Student: Which residue stands out at this site on the DUF4160 domain-containing protein from Pseudomonadota?

Tutor: A loop glutamate, its negative charge set right beside a phenylalanine ring. All structures here are computed, and the binding outcomes come from assessing those models rather than from measurement.

Student: The target sequence is: MPTLATFSTFVIRMYFEDHNPPHVHVVGPEFAAKVVIADGRVIRGALPARAEREAADWIAANRALLMAKWAEFQ

The starting antibody Fv, numbered sequentially along each chain, is: VH: QVQLKESGPGLVAPSQSLSITCTVSGFSSTSIVASWIRQPPGKGLEWLGVIYRAGVAYYNSAFLSRLSISKDNSKSQVFLKMNSLQTDDTAIYYCVRKENSESVVWGAGTTVTVSS VL: DVLMTQTPLSLPVSLGDQASISCRSSQSLGDLLDPGYLEWYLQKPGQSPQLLIYKVSNRASGVPDRFSGSGSGTDFTLKINRVEAEDLGLYYCFQFYNHSHTFGGGTKLEIK

Modelled complex:
Amino acid sequence: MPTLATFSTFVIRMYFEDHNPPHVHVVGPEFAAKVVIADGRVIRGALPARAEREAADWIAANRALLMAKWAEFQ
Amino acid sequence: QVQLKESGPGLVAPSQSLSITCTVSGFSSTSIVASWIRQPPGKGLEWLGVIYRAGVAYYNSAFLSRLSISKDNSKSQVFLKMNSLQTDDTAIYYCVRKENSESVVWGAGTTVTVSS
Amino acid sequence: DVLMTQTPLSLPVSLGDQASISCRSSQSLGDLLDPGYLEWYLQKPGQSPQLLIYKVSNRASGVPDRFSGSGSGTDFTLKINRVEAEDLGLYYCFQFYNHSHTFGGGTKLEIK
């Protein structure tokens, strides 16, 4: 699976042939969440508040790139 | 209901190239997704690669230098090209399509023999 | 690349036995939320393979409930709770976690 971004306490990953809606996985040592690309909401799992904020900001800044990558993996 | 049919050359000489066409029928989408998988005689399945809707292909790393997958959505066809064939490339070649996570359709396969 | 090690290579059974097939990956095929990007296929004699199990534990359409999948991380198991004659053939696990997807080596389920 491609790691799309690396942060101090988590990574952002995207998997091949994953189910809609378009999402990324935010994965840390003791937490994971599925985060919707379009609006940054957590649809499964949980994130510490700082990780959620950092991931949401990065996703918002990179939304077009992430949607293009999603299409490449479908 | 979706059907896939592979069409290939049957016999290929060593060092030559292989071209196989997969024709997809019963499909209502305008953009094709398909995988290529082969099975040498008496051996297991070997994944070769996949082409996704946007036309981006991914390959088995062992074949990356000599394998190309492409498609023509208007003709409902997916193409496999493999260069520099050797006798151990003899196999049944399948095209395979996932409809969704729970439904996968395989072609009947086409046999390719690499021999002088 | 992810190496998939499948055991046993041959599994002789009597009809009605429980059968168990193991697949081990060289790296995790999932995360805390998803047990794995792993499928199981059956190839009956003279046929193309058919999907049995997707996402580790979900039966594909039309697959009898005597088939079950389990596992997570690097260790995965397919179980057949009462082997019938129609279950005989070659079984494969398959991962699509990374760019280079991989089948296991296969297990031949056959009559003793």
């Amino acid at each position: 699976m491609p790691t799309l971004a690396t942060f101090s306490t988590f990574v952002i990953r995207m998997y091949f042939e994953d189910h809609n809606p378009p999402h990324v996985h935010v994965v840390g040592p003791e937490f994971a969440a599925k985060v919707v690309i379009a609006d940054g909401r957590v649809i499964r799992g949980a994130l510490p508040a700082r990780a959620e904020r950092e991931a949401a900001d990065w996703i918002a800044a990179n939304r077009a790139l992430l949607m293009a990558k999603w299409a490449e993996f479908q | 209901q979706v059907q896939l049919k592979e069409s290939g050359p049957g016999l290929v000489a060593p060092s030559q190239s292989l071209s196989i066409t997969c024709t997809v029928s019963g499909f209502s989408s305008t953009s094709i997704v398909a995988s290529w998988i082969r099975q040498p005689p008496g051996k297991g399945l070997e994944w070769l690669g996949v082409i996704y809707r946007a036309g981006v292909a991914y390959y088995n790393s062992a074949f990356l230098s000599r394998l190309s997958i492409s498609k023509d959505n208007s003709k409902s066809q997916v193409f496999l090209k493999m260069n520099s064939l050797q006798t151990d490339d003899t196999a049944i070649y399948y095209c395979v399509r996932k409809e969704n996570s729970e439904s996968v359709v395989w072609g009947a396969g086409t046999t390719v023999t690499v021999s002088s | 690349d992810v190496l998939m090690t499948q055991t046993p290579l041959s599994l002789p059974v009597s009809l009605g036995d429980q059968a168990s097939i193991s697949c081990r990956s060289s790296q995790s095929l999932g995360d805390l939320l998803d047990p794995g990007y792993l499928e199981w296929y059956l190839q009956k004699p003279g046929q193309s393979p058919q999907l049995l199990i997707y996402k580790v534990s979900n039966r594909a359409s039309g697959v009898p409930d005597r088939f079950s999948g389990s596992g997570s991380g690097t260790d995965f198991t397919l179980k057949i709770n009462r082997v019938e004659a129609e279950d005989l053939g070659l079984y494969y696990c398959f991962q699509f976690y990374n760019h280079s997807h991989t089948f296991g080596g296969g297990t031949k389920l056959e009559i003793k």

Up, down or flat: how do VL p.Tyr97Trp and p.His99Trp together affect binding?

Tutor: Down, in the prediction. In CDR-L3, Trp97 keeps the tyrosine's contacts with target Met1 and Tyr15, while Trp99 adds target Phe73 to Pro2 and Phe16. However, target Asp18 loses its packing with VL Tyr37 and its salt bridge to VL Lys55. The larger rings may shift the fit, but neither can be blamed alone.

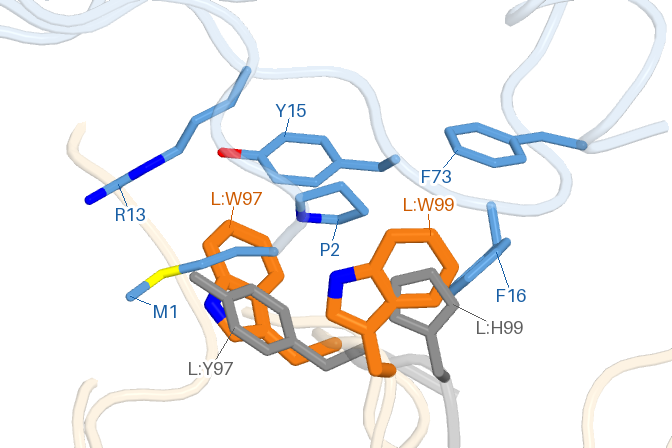
VL p.Tyr97Trp and p.His99Trp near target Met1, Pro2, Tyr15, Phe16 and Phe73, with old side chains gray, new ones orange and target residues blue. In every panel, a dashed line is a polar contact in that particular model; the discussion ignores those that don't recur across predictions.

Student: Tell me whether VL p.Leu32Ile with p.Asn98Gln affects binding.

Tutor: It doesn't appear to in the model. Ile32 in CDR-L1 still lies against target Glu30 and Phe31, though no longer Ala32. Position 98 only grazes target Met1 and Phe16 with either amide.

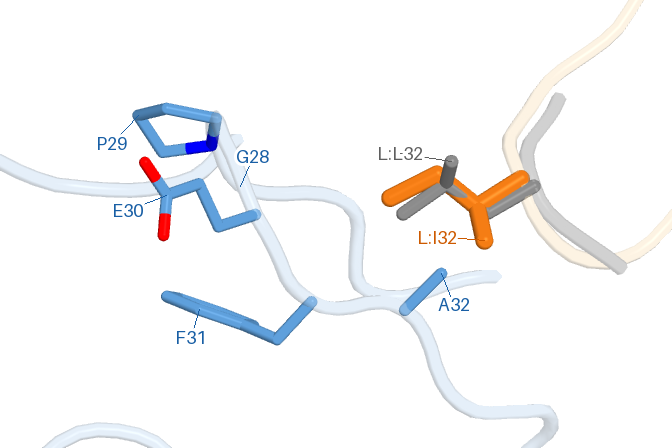
VL p.Leu32Ile beside target Glu30, Phe31 and Ala32.

Student: Is VH p.Tyr52Ser predicted to give the better binder?

Tutor: No, predicted far worse. Tyr52 in CDR-H2 rests against target Phe16, Glu17, Phe73 and Gln74, and hydrogen-bonds to Glu17, that loop glutamate. Serine keeps a hydroxyl but presumably lacks the reach and surface, and the variant has no reliable docking position.

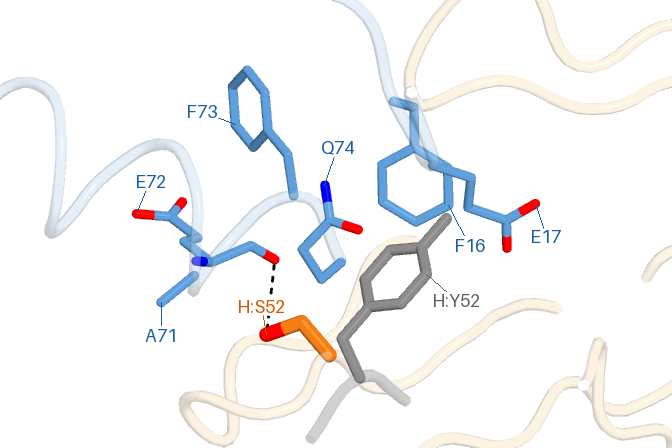
VH p.Tyr52Ser with target Phe16, Glu17, Phe73 and Gln74.

Student: Is VH p.Tyr52Ser combined with VL p.Tyr97Phe harmful or helpful?

Tutor: Very harmful, the prediction suggests, and again the binding arrangement is uncertain. Phenylalanine removes the hydroxyl from a ring lying against target Met1 and Tyr15. Since the serine alone is so costly, this step says little about Phe97.

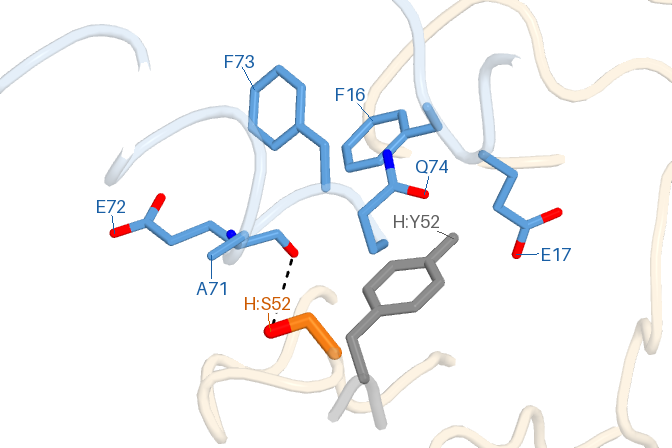
VH p.Tyr52Ser, from the paired substitution, near target Phe16, Glu17 and Phe73.

Student: Rank VH p.Val50Gly against the parent sequence: which binds more strongly?

Tutor: The parent, by a wide predicted margin; the variant cannot be placed with confidence. Val50 makes no consistent target contact, so contacts don't explain this. It may support CDR-H2, which glycine would loosen.

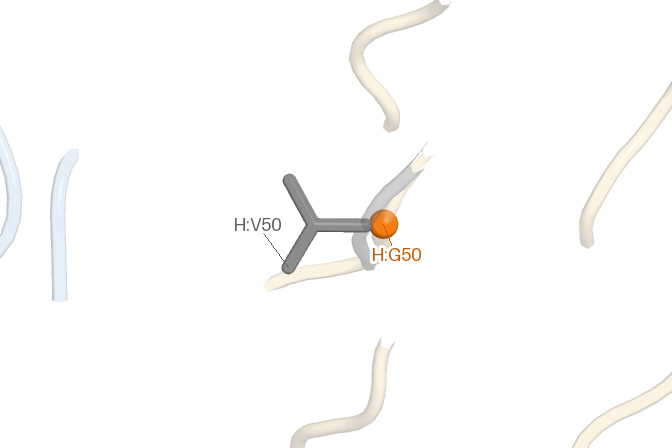
VH p.Val50Gly overlaid on the parent's pose, with no target residue near enough to draw.

Student: Suppose VH p.Arg53Leu is introduced. What happens to binding?

Tutor: It is predicted to improve, so Leu53 joins the parent sequence. Both residues lie against the target's terminal Gln74 and make a backbone-to-backbone hydrogen bond with it. Those unchanged contacts don't explain the gain, though they suggest the positive charge is dispensable.

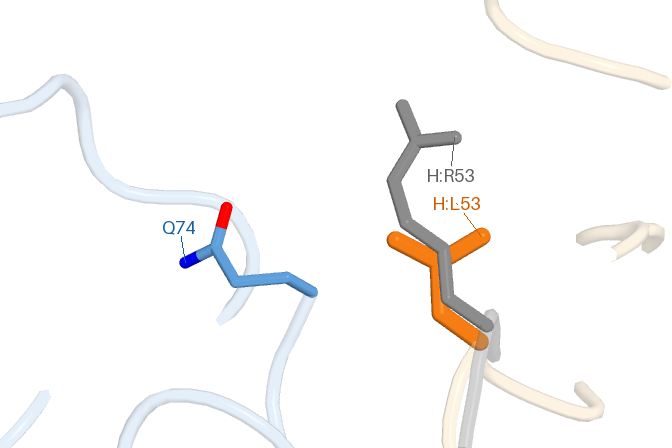
VH p.Arg53Leu beside target Gln74.

Student: Up, down or flat for VH p.Tyr52Arg?

Tutor: Sharply down, as modelled. Arginine touches the same target residues, replaces the hydrogen bond to Glu17 with a salt bridge, and bonds to the Phe73 backbone. That sounds attractive, but a flexible, charged side chain probably suits the space by Phe16 and Phe73 less well than a flat ring.

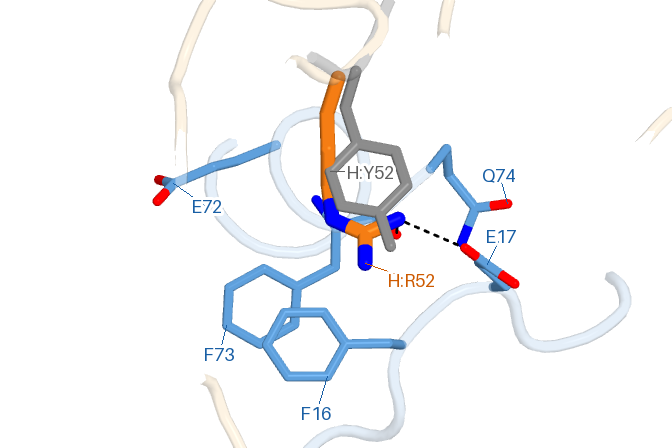
VH p.Tyr52Arg among target Phe16, Glu17, Glu72, Phe73 and Gln74.

Student: Tell me whether VL p.Asp34Pro changes binding.

Tutor: It seems to: predicted binding weakens greatly, and no dependable pose emerges. Asp34 in CDR-L1 forms salt bridges with target Lys34 and Arg44. Proline has no charge to offer them and may also distort the loop.

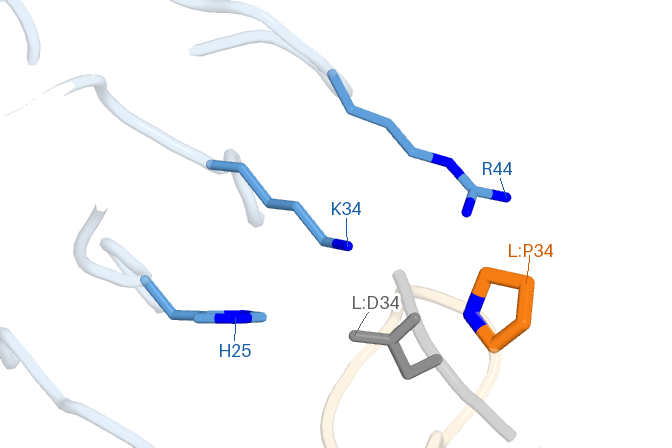
VL p.Asp34Pro near target His25, Lys34 and Arg44.

Student: Is the VH p.Lys98Arg variant predicted to bind better?

Tutor: No, predicted much worse. Arginine in CDR-H3 keeps the salt bridge to target Glu17 but loses lysine's packing against it. VH Tyr58 also leaves target Phe73, and VL Lys55 comes close to the like-charged target Lys34. The broader guanidinium group may displace the interface.

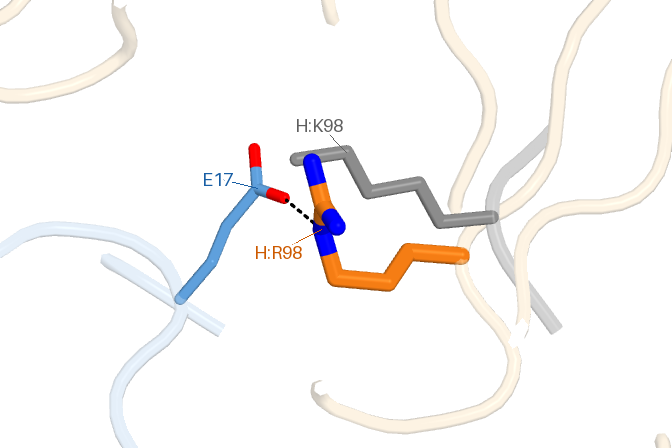
VH p.Lys98Arg beside target Glu17.

Student: Is VH p.Tyr52Gly harmful or helpful?

Tutor: Harmful, by prediction, though less so than serine or arginine. The ring's packing and its bond to target Glu17 vanish, leaving glycine just brushing Ala71, Glu72 and Gln74. VH Ala54 and Tyr58 gain hydrogen bonds to target Ala71 and Glu72 respectively, perhaps compensating in part.

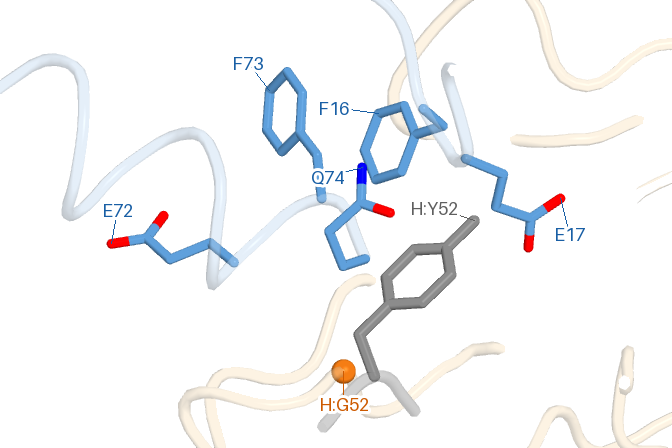
VH p.Tyr52Gly with target Phe16, Glu17, Glu72, Phe73 and Gln74.

Student: Rank VH p.Val56Thr plus VL p.Asp34Glu against the parent sequence.

Tutor: The variant appears stronger in the prediction, and both substitutions are carried forward. Thr56 meets target Glu72 as valine does, but is more polar. Glu34 keeps both salt bridges and, being longer, also reaches target His25. Some contacts go, including VL Tyr97's backbone bond to target Met1. Either substitution, or both, could account for the gain.

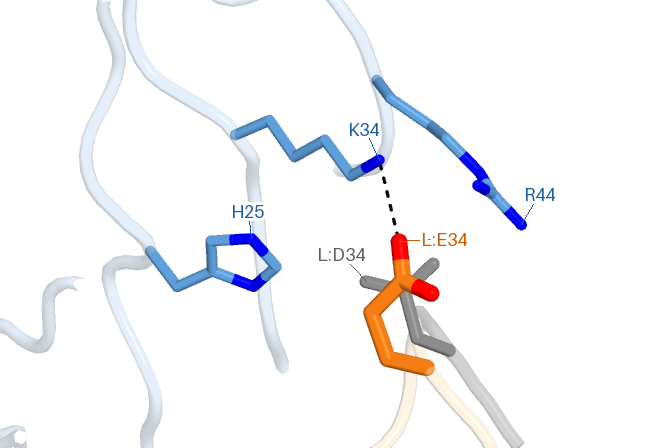
VL p.Asp34Glu with target His25, Lys34 and Arg44.

Student: Suppose VH p.Tyr52Ile is introduced. What then?

Tutor: Binding is expected to weaken severely, and the model finds no convincing pose. Isoleucine is hydrophobic, but it cannot hydrogen-bond to target Glu17 through its side chain, and its branched shape is probably a poor substitute for a ring beside Phe16 and Phe73.

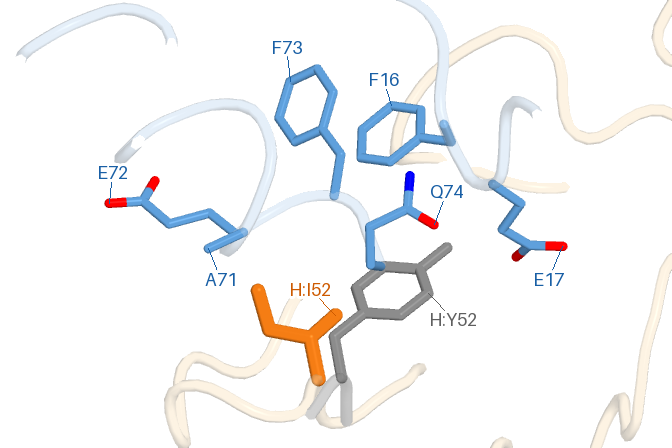
VH p.Tyr52Ile overlaid on the parent's pose, near target Phe16, Glu17 and Phe73.

Student: Up, down or flat for VL p.Leu33Tyr with p.Tyr37Gly?

Tutor: Far down, computationally, with no trustworthy placement. In the parent, Leu33 nestles against target Ala32, Ala33, Arg44 and Gly45, while Tyr37 covers target Tyr15 and hydrogen-bonds to Asp18. Crowding at the first CDR-L1 position, a gap at the second, or both could be responsible.

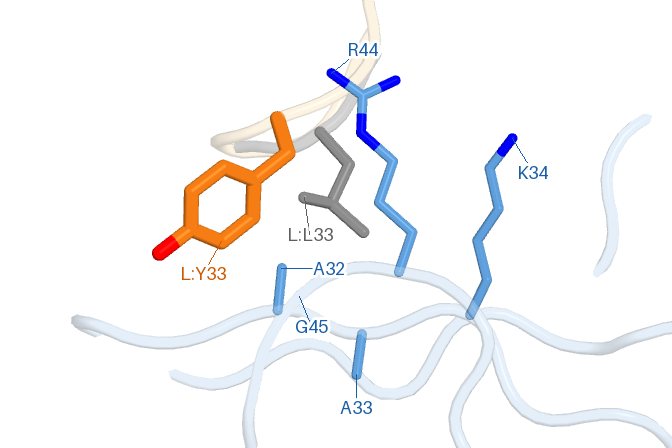
VL p.Leu33Tyr near target Ala32, Ala33, Lys34, Arg44 and Gly45.

Student: Tell me whether VL p.Tyr97His affects binding.

Tutor: It seems to: modelled binding weakens. Tyrosine spans target Pro2 and Tyr15, whereas histidine retains only Tyr15. The smaller, more polar ring likely covers this patch less well, even though VL Phe96 gains contact with target Phe16.

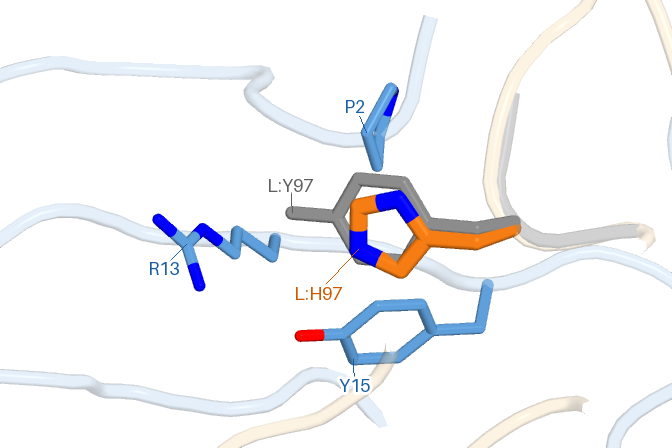
VL p.Tyr97His with target Pro2, Arg13 and Tyr15.

Student: Are VL p.Leu33Trp and p.Tyr97Lys together predicted to make a better binder?

Tutor: No, predicted far worse. Trp33 keeps target Ala32 and Gly45 but loses Ala33 and Arg44, including the backbone hydrogen bond to Arg44. Lys97 leaves target Pro2 and Tyr15 for Met1. Both give up packing, so their effects can't be separated.

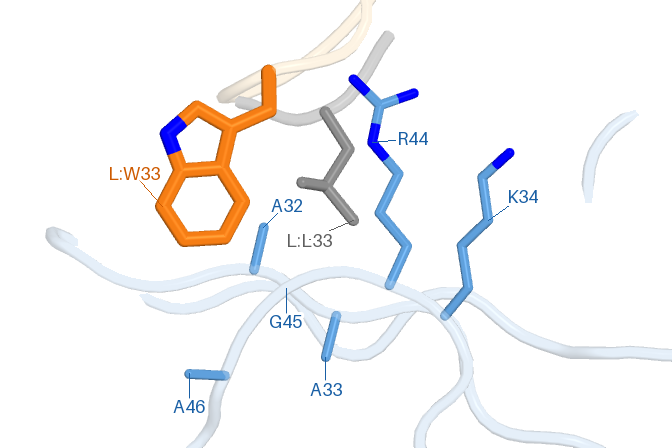
VL p.Leu33Trp near target Ala32, Ala33, Arg44 and Gly45.

Student: Is VL p.Tyr37Trp harmful or helpful?

Tutor: Helpful, according to the prediction, and it is kept. Tryptophan stays against target Tyr15 and trades the contacts with Asp18 for a hydrogen bond to the Phe16 backbone. VL Gly30 gains a backbone bond to target Arg13, although VH Ser101 loses its bond to target His19. The indole plausibly suits this spot by offering both a broad face and a well-placed donor.

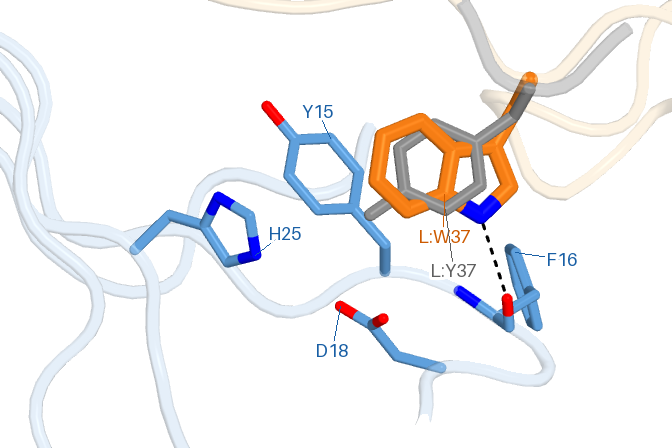
VL p.Tyr37Trp among target Tyr15, Phe16, Asp18 and His25.

Student: Which design comes out best overall?

Tutor: The one carrying VH p.Arg53Leu and p.Val56Thr with VL p.Asp34Glu and p.Tyr37Trp. It is predicted to bind far better than the start, with a confidently modelled interface.

Its sequence is: VH: QVQLKESGPGLVAPSQSLSITCTVSGFSSTSIVASWIRQPPGKGLEWLGVIYLAGTAYYNSAFLSRLSISKDNSKSQVFLKMNSLQTDDTAIYYCVRKENSESVVWGAGTTVTVSS VL: DVLMTQTPLSLPVSLGDQASISCRSSQSLGDLLEPGWLEWYLQKPGQSPQLLIYKVSNRASGVPDRFSGSGSGTDFTLKINRVEAEDLGLYYCFQFYNHSHTFGGGTKLEIK

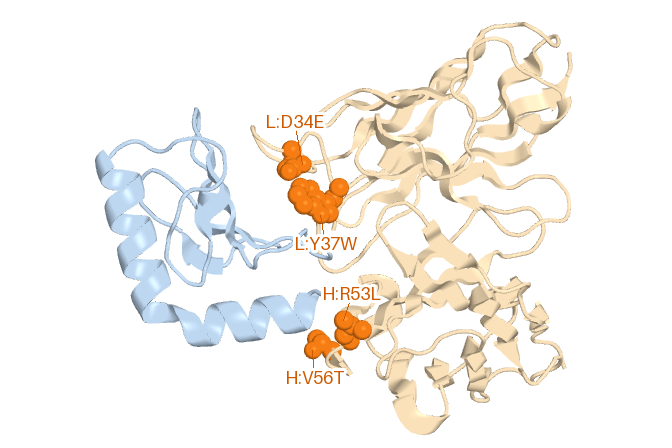
The whole final complex, with the target pale blue, the binder pale orange and side chains that differ from the start as orange spheres.

Student: So what does this target want from a binder?

Tutor: The predictions favor aromatic rings around its Tyr15, Phe16 and Phe73: tyrosine at VH 52 and VL 97, and tryptophan at VL 37. They favor matched charges too, with VH Lys98 facing target Glu17 and an acidic VL 34 facing target Lys34 and Arg44. Leucine suits VH 53, while VH Thr56 and VL Glu34 are supported only as a pair.

They argue against replacing VH Tyr52, stripping VH Val50 to glycine, or putting proline at VL 34 or histidine at VL 97. Large rings at VL Leu33 look risky, though they appear only alongside other substitutions. And as arginine at VH 52 and 98 suggests, a salt bridge to target Glu17 is not enough unless the side chain's shape also fits.